The target was a Zn-dependent protease from Ahrensia.

Target sequence: MAIEDTTKDWADRFAPDITTLEGIAHLAYAALPQEFRTLTANVPIHISEFPSEDITDDLGLESPFDILGLFEGEGASGKWTPGKKSSGNKLTLFRRAILDYWCENDETLHDIITHIIINELGMHYGLSEIQIADIENALD

Starting minibinder sequence: NWRREYFRVDNLFRKYALFMRAAARSGDFESAFRLYRFALNLLRRGRARAEAAEDDDDDAEEIEELLALIRRRMRELREAVRELRRAYRRAQ

Here is the predicted structure of the unmutated complex.
């Protein structure tokens, strides 16, 4: 009975859509330390299915599944970003690559998205690897 | 958590390596060599952390997976920097 009820629940579900991942991303970002959020406050976070063809060409991607997220813009001075210069900073998460990673790894969508956000923004805002690790460890 | 460390090292390495090659293709060799050094330091520090913790029986499998990843990525990075140096010489 309980097993059949659980199966019926999943049989009627679709995979998490873009709106669901947007919600997870906003919750994950809000849970980050205030100092980090203040530093990165003006970066919109978007969800797309896959990297655009421009990004694929600029980065030389062999597969659209090769990256889980991408920061575009200036970030902190001196960091290199791919492609055409843009007028503003943004982070894009790629739904299909994230779901693919999620299916193959023993981690929640929340944790996967949290780690992408921390690493992409930290890398482009001048955080050291130690500072990034400290943020990730503090979430425990 | 060694799964978190695996994800961090692999994700950052792939980004550094991807950006290193893209910078080289655009002729920005200063950035390409800087990204190479970022990737190398990432792998060296990850290896040091994993080796310092290798006696933990509860985490042994996850630590060995991380060390295997790092060995594989070190080989890839050595090949990539040879190509970068060759491209730089051709551009001189």

All structures and changes in binding described here were computed, not measured.

## Step 1: position 11

With N to Y at position 11, the binder was predicted to far outperform the starting design. In the binder's first helix, N11 had only grazed target N119. Y11 packed against target I67 and L68 and hydrogen-bonded to the L68 backbone. The longer aromatic side chain probably reached a hydrophobic surface that asparagine had left uncovered. This variant became the working design.

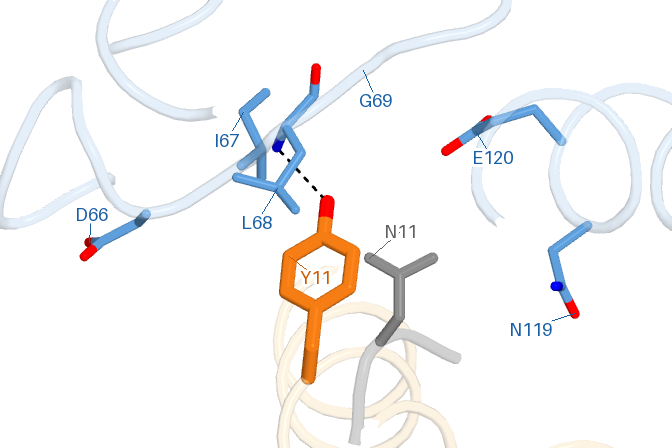
N to Y at position 11, with the old side chain in gray, the new one in orange, and target residues including I67, L68 and N119 in blue. Throughout, dashed lines are the polar contacts of just the one model drawn; a bond that most other predictions lack is treated as absent in the text.

## Step 2: position 11

In a word, the prediction for Y to T at position 11 was worse. Threonine made no lasting contact with the target, giving up the packing on I67 and L68 and the backbone hydrogen bond. It retained a hydroxyl but apparently lacked the reach to use it. Y11 stayed.

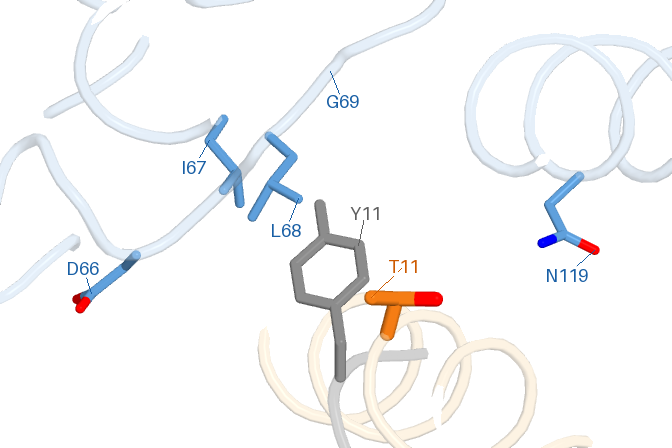
Y to T at position 11, beside target I67, L68 and N119.

## Step 3: position 38

F to T at position 38 amounted to a large loss in predicted binding. From the binder's second helix, F38 had rested against target M123 and E129. The variant could not be placed reliably on the target, so its contacts were unknown. A small polar side chain may have left too much space unfilled, and F38 was kept.

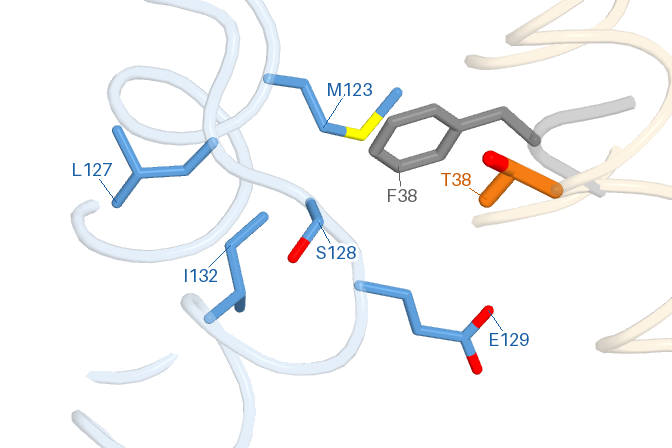
F to T at position 38, near target M123 and E129.

## Step 4: position 38

F to L at position 38 was predicted to strongly disfavor complex formation. Leucine preserved the nonpolar character of the side chain that had met target M123 and E129, yet no dependable binding arrangement emerged. Hydrophobicity alone seemed insufficient, suggesting that the ring's size or flat shape mattered. The working design was unchanged.

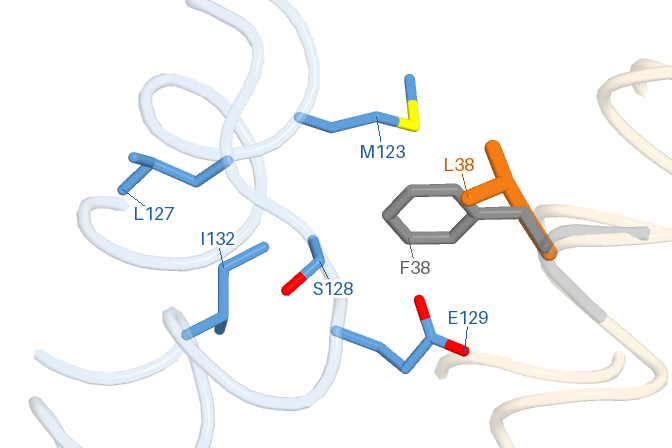
F to L at position 38, with the variant overlaid on the earlier design's pose near target M123 and E129.

## Step 5: position 18

After L to F at position 18, the binder's modelled grip loosened sharply. L18, in the first helix, had packed against target L61, whereas the variant's placement was too uncertain to interpret. A broad, rigid ring may have fitted poorly where a branched aliphatic side chain had sat. L18 was retained.

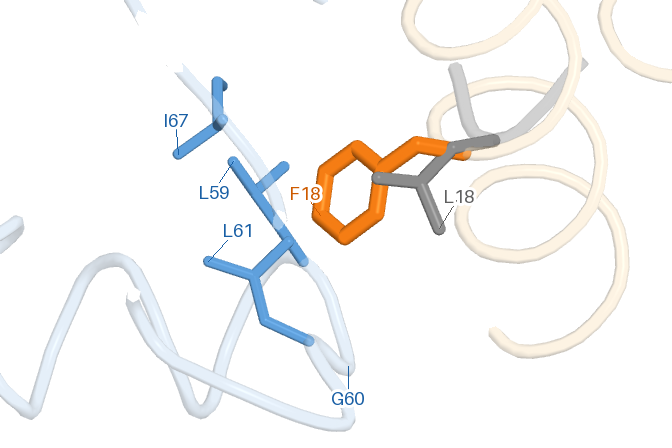
L to F at position 18, near target L59, L61 and I67.

## Step 6: position 38

The variant with F to N at position 38 fell far short of the working design in predicted binding. Once more, removing the ring that lay against target M123 and E129 left no trustworthy model of the complex. Polar and nonpolar replacements had fared alike, and all were smaller and nonaromatic. F38 remained, possibly supporting the binder's own fold as well as the interface.

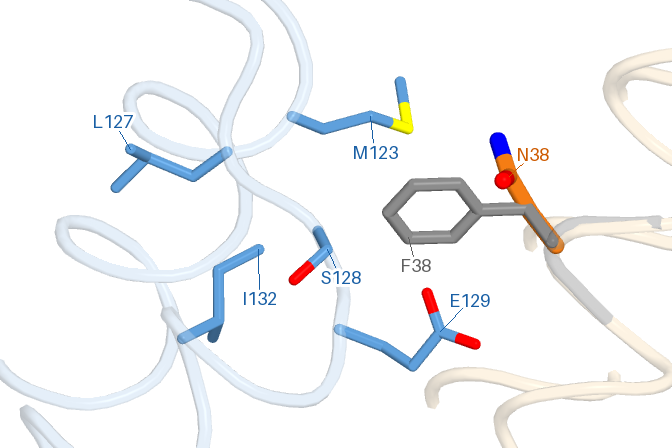
F to N at position 38, with the variant overlaid on the earlier design's pose near target M123 and E129.

## Step 7: position 45

The computed verdict on R to N at position 45 was much better. R45, in the second helix, had packed against target E129 and I130, while the shorter N45 hydrogen-bonded to E129. Elsewhere, binder R8 gained packing on target I132 and binder Y11 on I116 and N119, although binder R3 lost its contacts with D106 and E107.

Trading a long side chain for a compact hydrogen-bond donor may have let the first helix settle more favorably. The new working design carried both Y11 and N45.

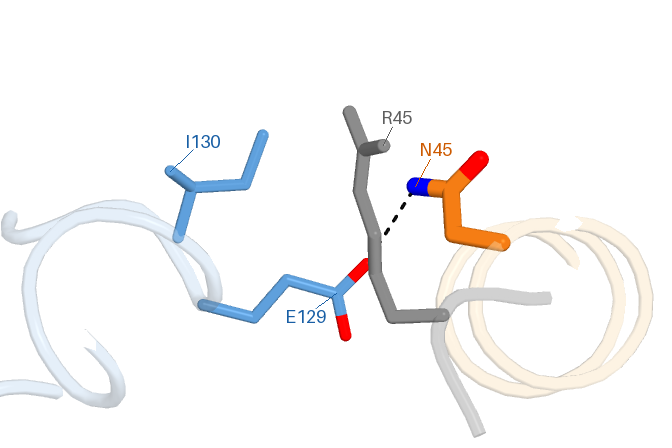
R to N at position 45, beside target E129 and I130.

## Step 8: position 7

F to W at position 7 came out as a heavy loss for predicted binding. F7, early in the first helix, had packed on target Y101 and H115. Tryptophan kept that packing, reached I116 and hydrogen-bonded to Y101. However, binder R4 lost its hold on target E136, and binder R8 lost I132. The larger ring seemed to gain local contacts at its neighbors' expense, and it was not adopted.

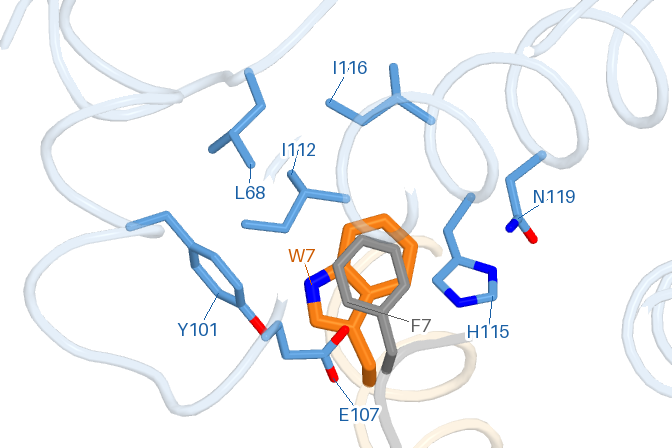
F to W at position 7, among target Y101, H115 and I116.

## Step 9: position 49

R to Y at position 49 was expected to disfavor complex formation. R49, in the second helix, had formed a salt bridge with target E129, but the uncharged tyrosine found no steady partner. The contacts that binder R8 and Y11 had gained in step 7 also disappeared, while binder R3 returned to target D106 and E107. The salt bridge may have helped set the binder's orientation. R49 stayed.

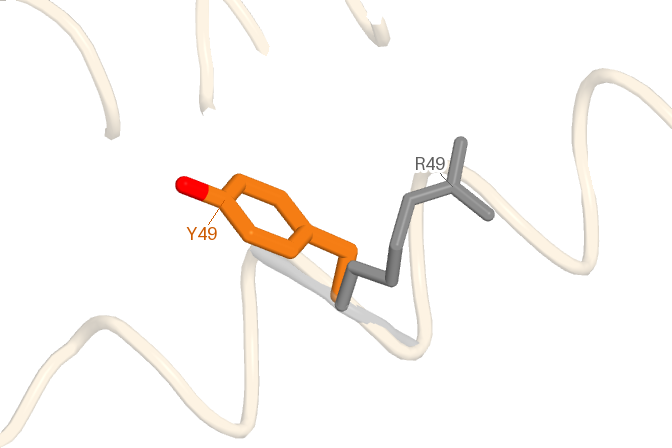
R to Y at position 49, with the old binder overlaid on the new pose and no target residue near enough to show.

## Step 10: position 18

L to E at position 18 greatly weakened the predicted grip on the target. In the current working design, L18 lay against target L59 and L61, and the glutamate variant yielded no credible placement. A carboxylate would be costly to bury against leucines, particularly in an acidic stretch of the target. The substitution was dropped.

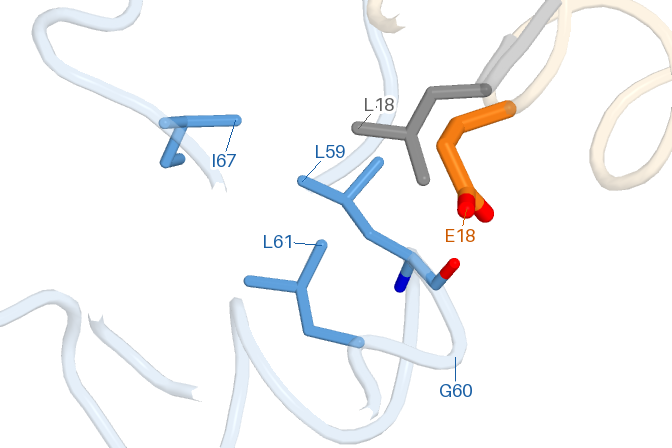
L to E at position 18, near target L59 and L61.

## Step 11: position 7

With F to L at position 7, modelled binding underperformed that of the working design. Leucine still touched target Y101 and H115, but the binder shifted. Its R4 lost packing on H115, its R8 left I132, and its Y11 moved from I116 toward I67 and Y101. With both a larger and a smaller residue faring worse, phenylalanine appeared to be the right size, and it was kept.

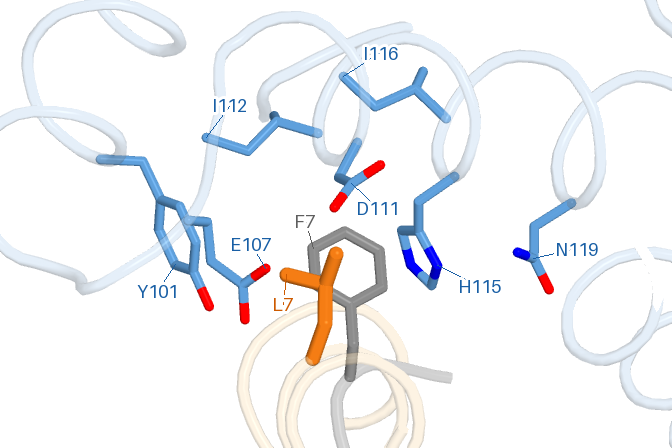
F to L at position 7, beside target Y101 and H115.

## Step 12: position 25

Summed up in a word, R to Q at position 25 was neutral in the prediction. R25, late in the first helix, had hydrogen-bonded to the backbone of target D58 and L59, whereas glutamine made no persistent contact. Such bonds at the rim of an interface compete with water and may have contributed little. The working design kept R25.

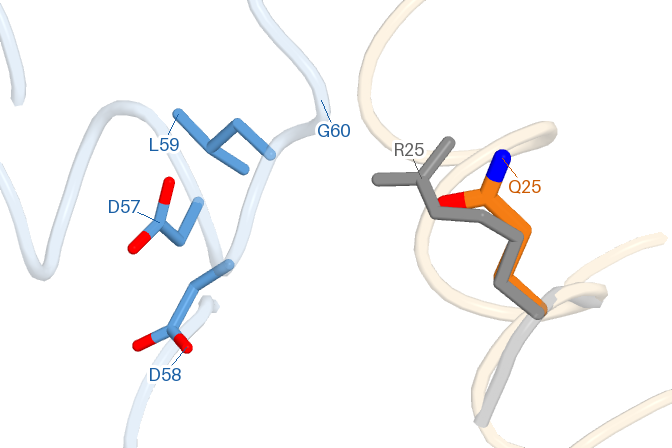
R to Q at position 25, near target D58 and L59.

## Step 13: position 4

R to Q at position 4 was a loss for computed binding. Near the start of the first helix, R4 had packed on target H115 and E136, hydrogen-bonded to the E136 backbone and formed a salt bridge with D140. Glutamine held only the H115 contact. Arginine's length and charge both probably suited this acidic end of the target, and R4 was retained.

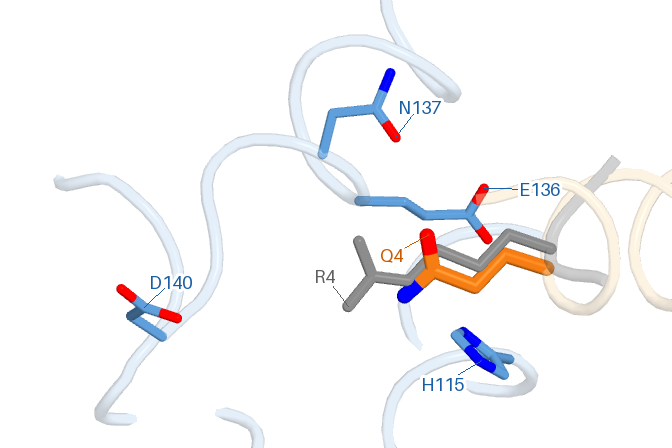
R to Q at position 4, near target H115, E136 and D140.

## Step 14: position 3

R to P at position 3 was predicted to leave complex formation essentially unaffected. Binder R3 now only brushed target D106 and E107, so little was lost when proline made no stable contact. Proline is also often tolerated in the first turn of a helix, where its missing backbone NH matters less. The substitution was not carried forward.

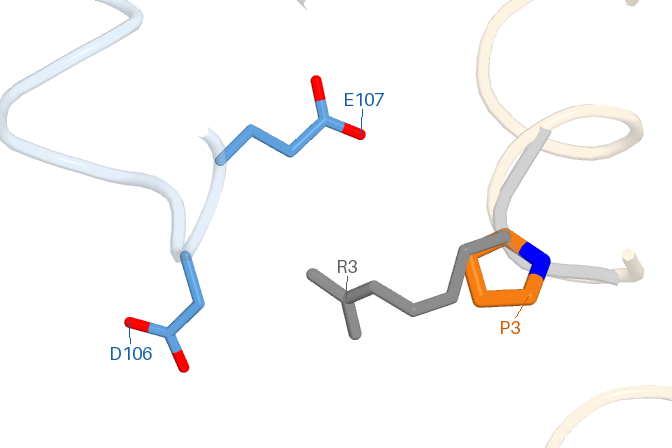
R to P at position 3, near target D106 and E107.

## Step 15: position 49

The expected grip slackened with R to Q at position 49. Glutamine did not replace the salt bridge to target E129 with any lasting contact. As in step 9, binder R8 left target I132 and binder Y11 left I116 and N119. Similar results from two very different neutral residues pointed to the value of the positive charge, so R49 remained.

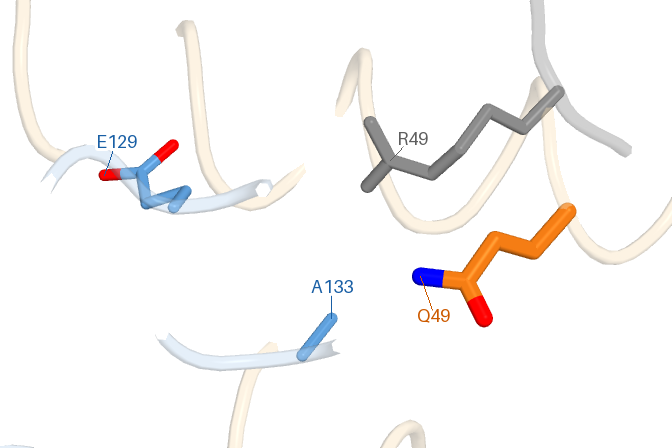
R to Q at position 49, near target E129 and A133.

## Step 16: position 11

Reverting Y to N at position 11 gave predicted binding far below that of the working design. By this stage, Y11 packed against target L68, I116, N119 and E120 and hydrogen-bonded to E120. Asparagine sustained none of this, and binder L12 and K15 also lost their packing on M123. The tyrosine evidently still mattered alongside N45, and it was kept.

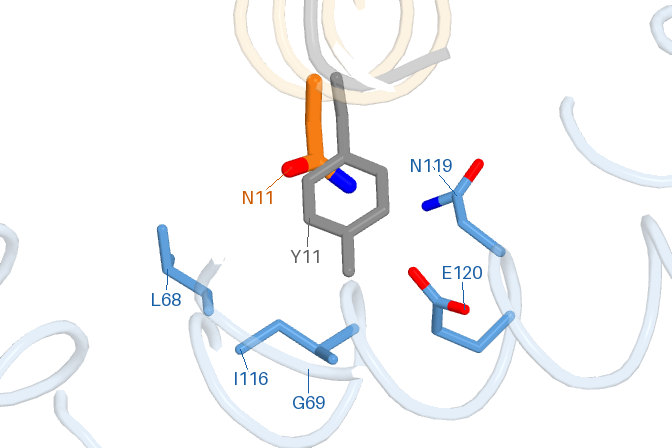
Y to N at position 11, among target L68, I116, N119 and E120.

## Step 17: position 19

The one-word forecast for F to M at position 19 was worse. From the first helix, F19 had filled a hydrophobic site formed by target L59, L70, W80, P82 and M123. Methionine reached only W80 and M123, the binder shifted, and its R4 came away from H115 and E136. A slender, flexible chain probably could not fill the site as the ring had. F19 stayed.

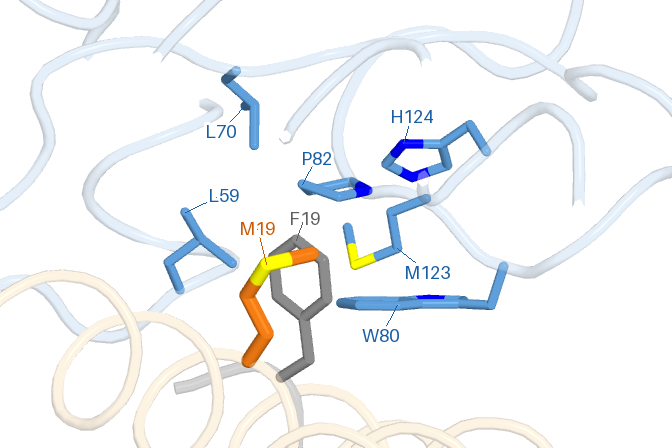
F to M at position 19, among target L59, L70, W80, P82 and M123.

## Step 18: position 18

L to Y at position 18 registered as a large loss in modelled binding. Tyrosine kept the contact with target L61 and both packed on and hydrogen-bonded to D66, but it gave up L59. Farther away, binder R4, R8 and Y11 lost packing on target E136, I132 and I116, respectively. As with phenylalanine, an aromatic ring seemed a poor fit here, and L18 was retained.

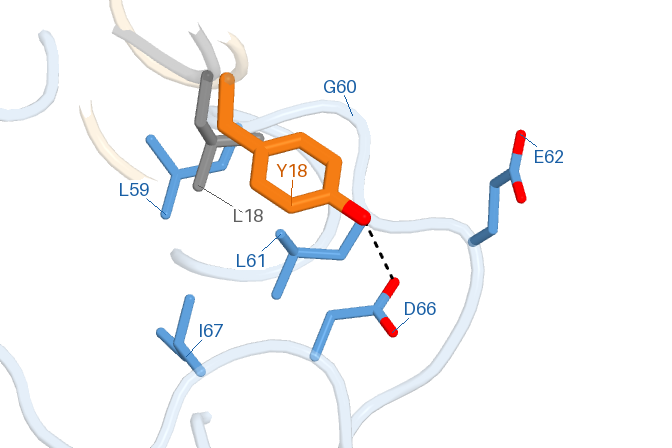
L to Y at position 18, beside target L59, L61 and D66.

## What the target favored

The best design overall came from step 7 and combined N to Y at position 11 with R to N at position 45. It was predicted to bind far better than the starting design, with a confidently modelled interface.

Final sequence: NWRREYFRVDYLFRKYALFMRAAARSGDFESAFRLYRFALNLLRNGRARAEAAEDDDDDAEEIEELLALIRRRMRELREAVRELRRAYRRAQ

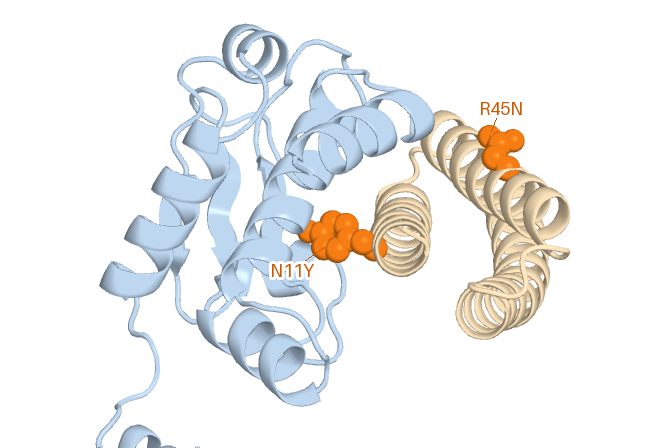
The final complex, with the target in pale blue, the binder in pale orange, and the side chains that differ from the start as orange spheres.

The predictions favored closely fitted hydrophobic side chains along the binder's first helix: phenylalanine at 7 against target Y101 and H115, tyrosine at 11 between L68 and the helix bearing I116 and E120, leucine at 18 against L59 and L61, and phenylalanine at 19 in the site around W80. Phenylalanine was also preferred at 38, although its partner in the final model was target K79, leaving its exact role uncertain.

Among polar residues, the predictions favored arginine at 4 toward target E136 and D140, and a short asparagine at 45 with an arginine at 49, both engaging E129. Binder positions 3 and 25 tolerated the replacements tried.

The changes to avoid were smaller side chains at 7, 11, 19 or 38, tryptophan at 7, an aromatic or acidic residue at 18, and loss of the positive charge at 4 or 49. A new local contact did not ensure better predicted binding when it came at the cost of contacts elsewhere along the helix.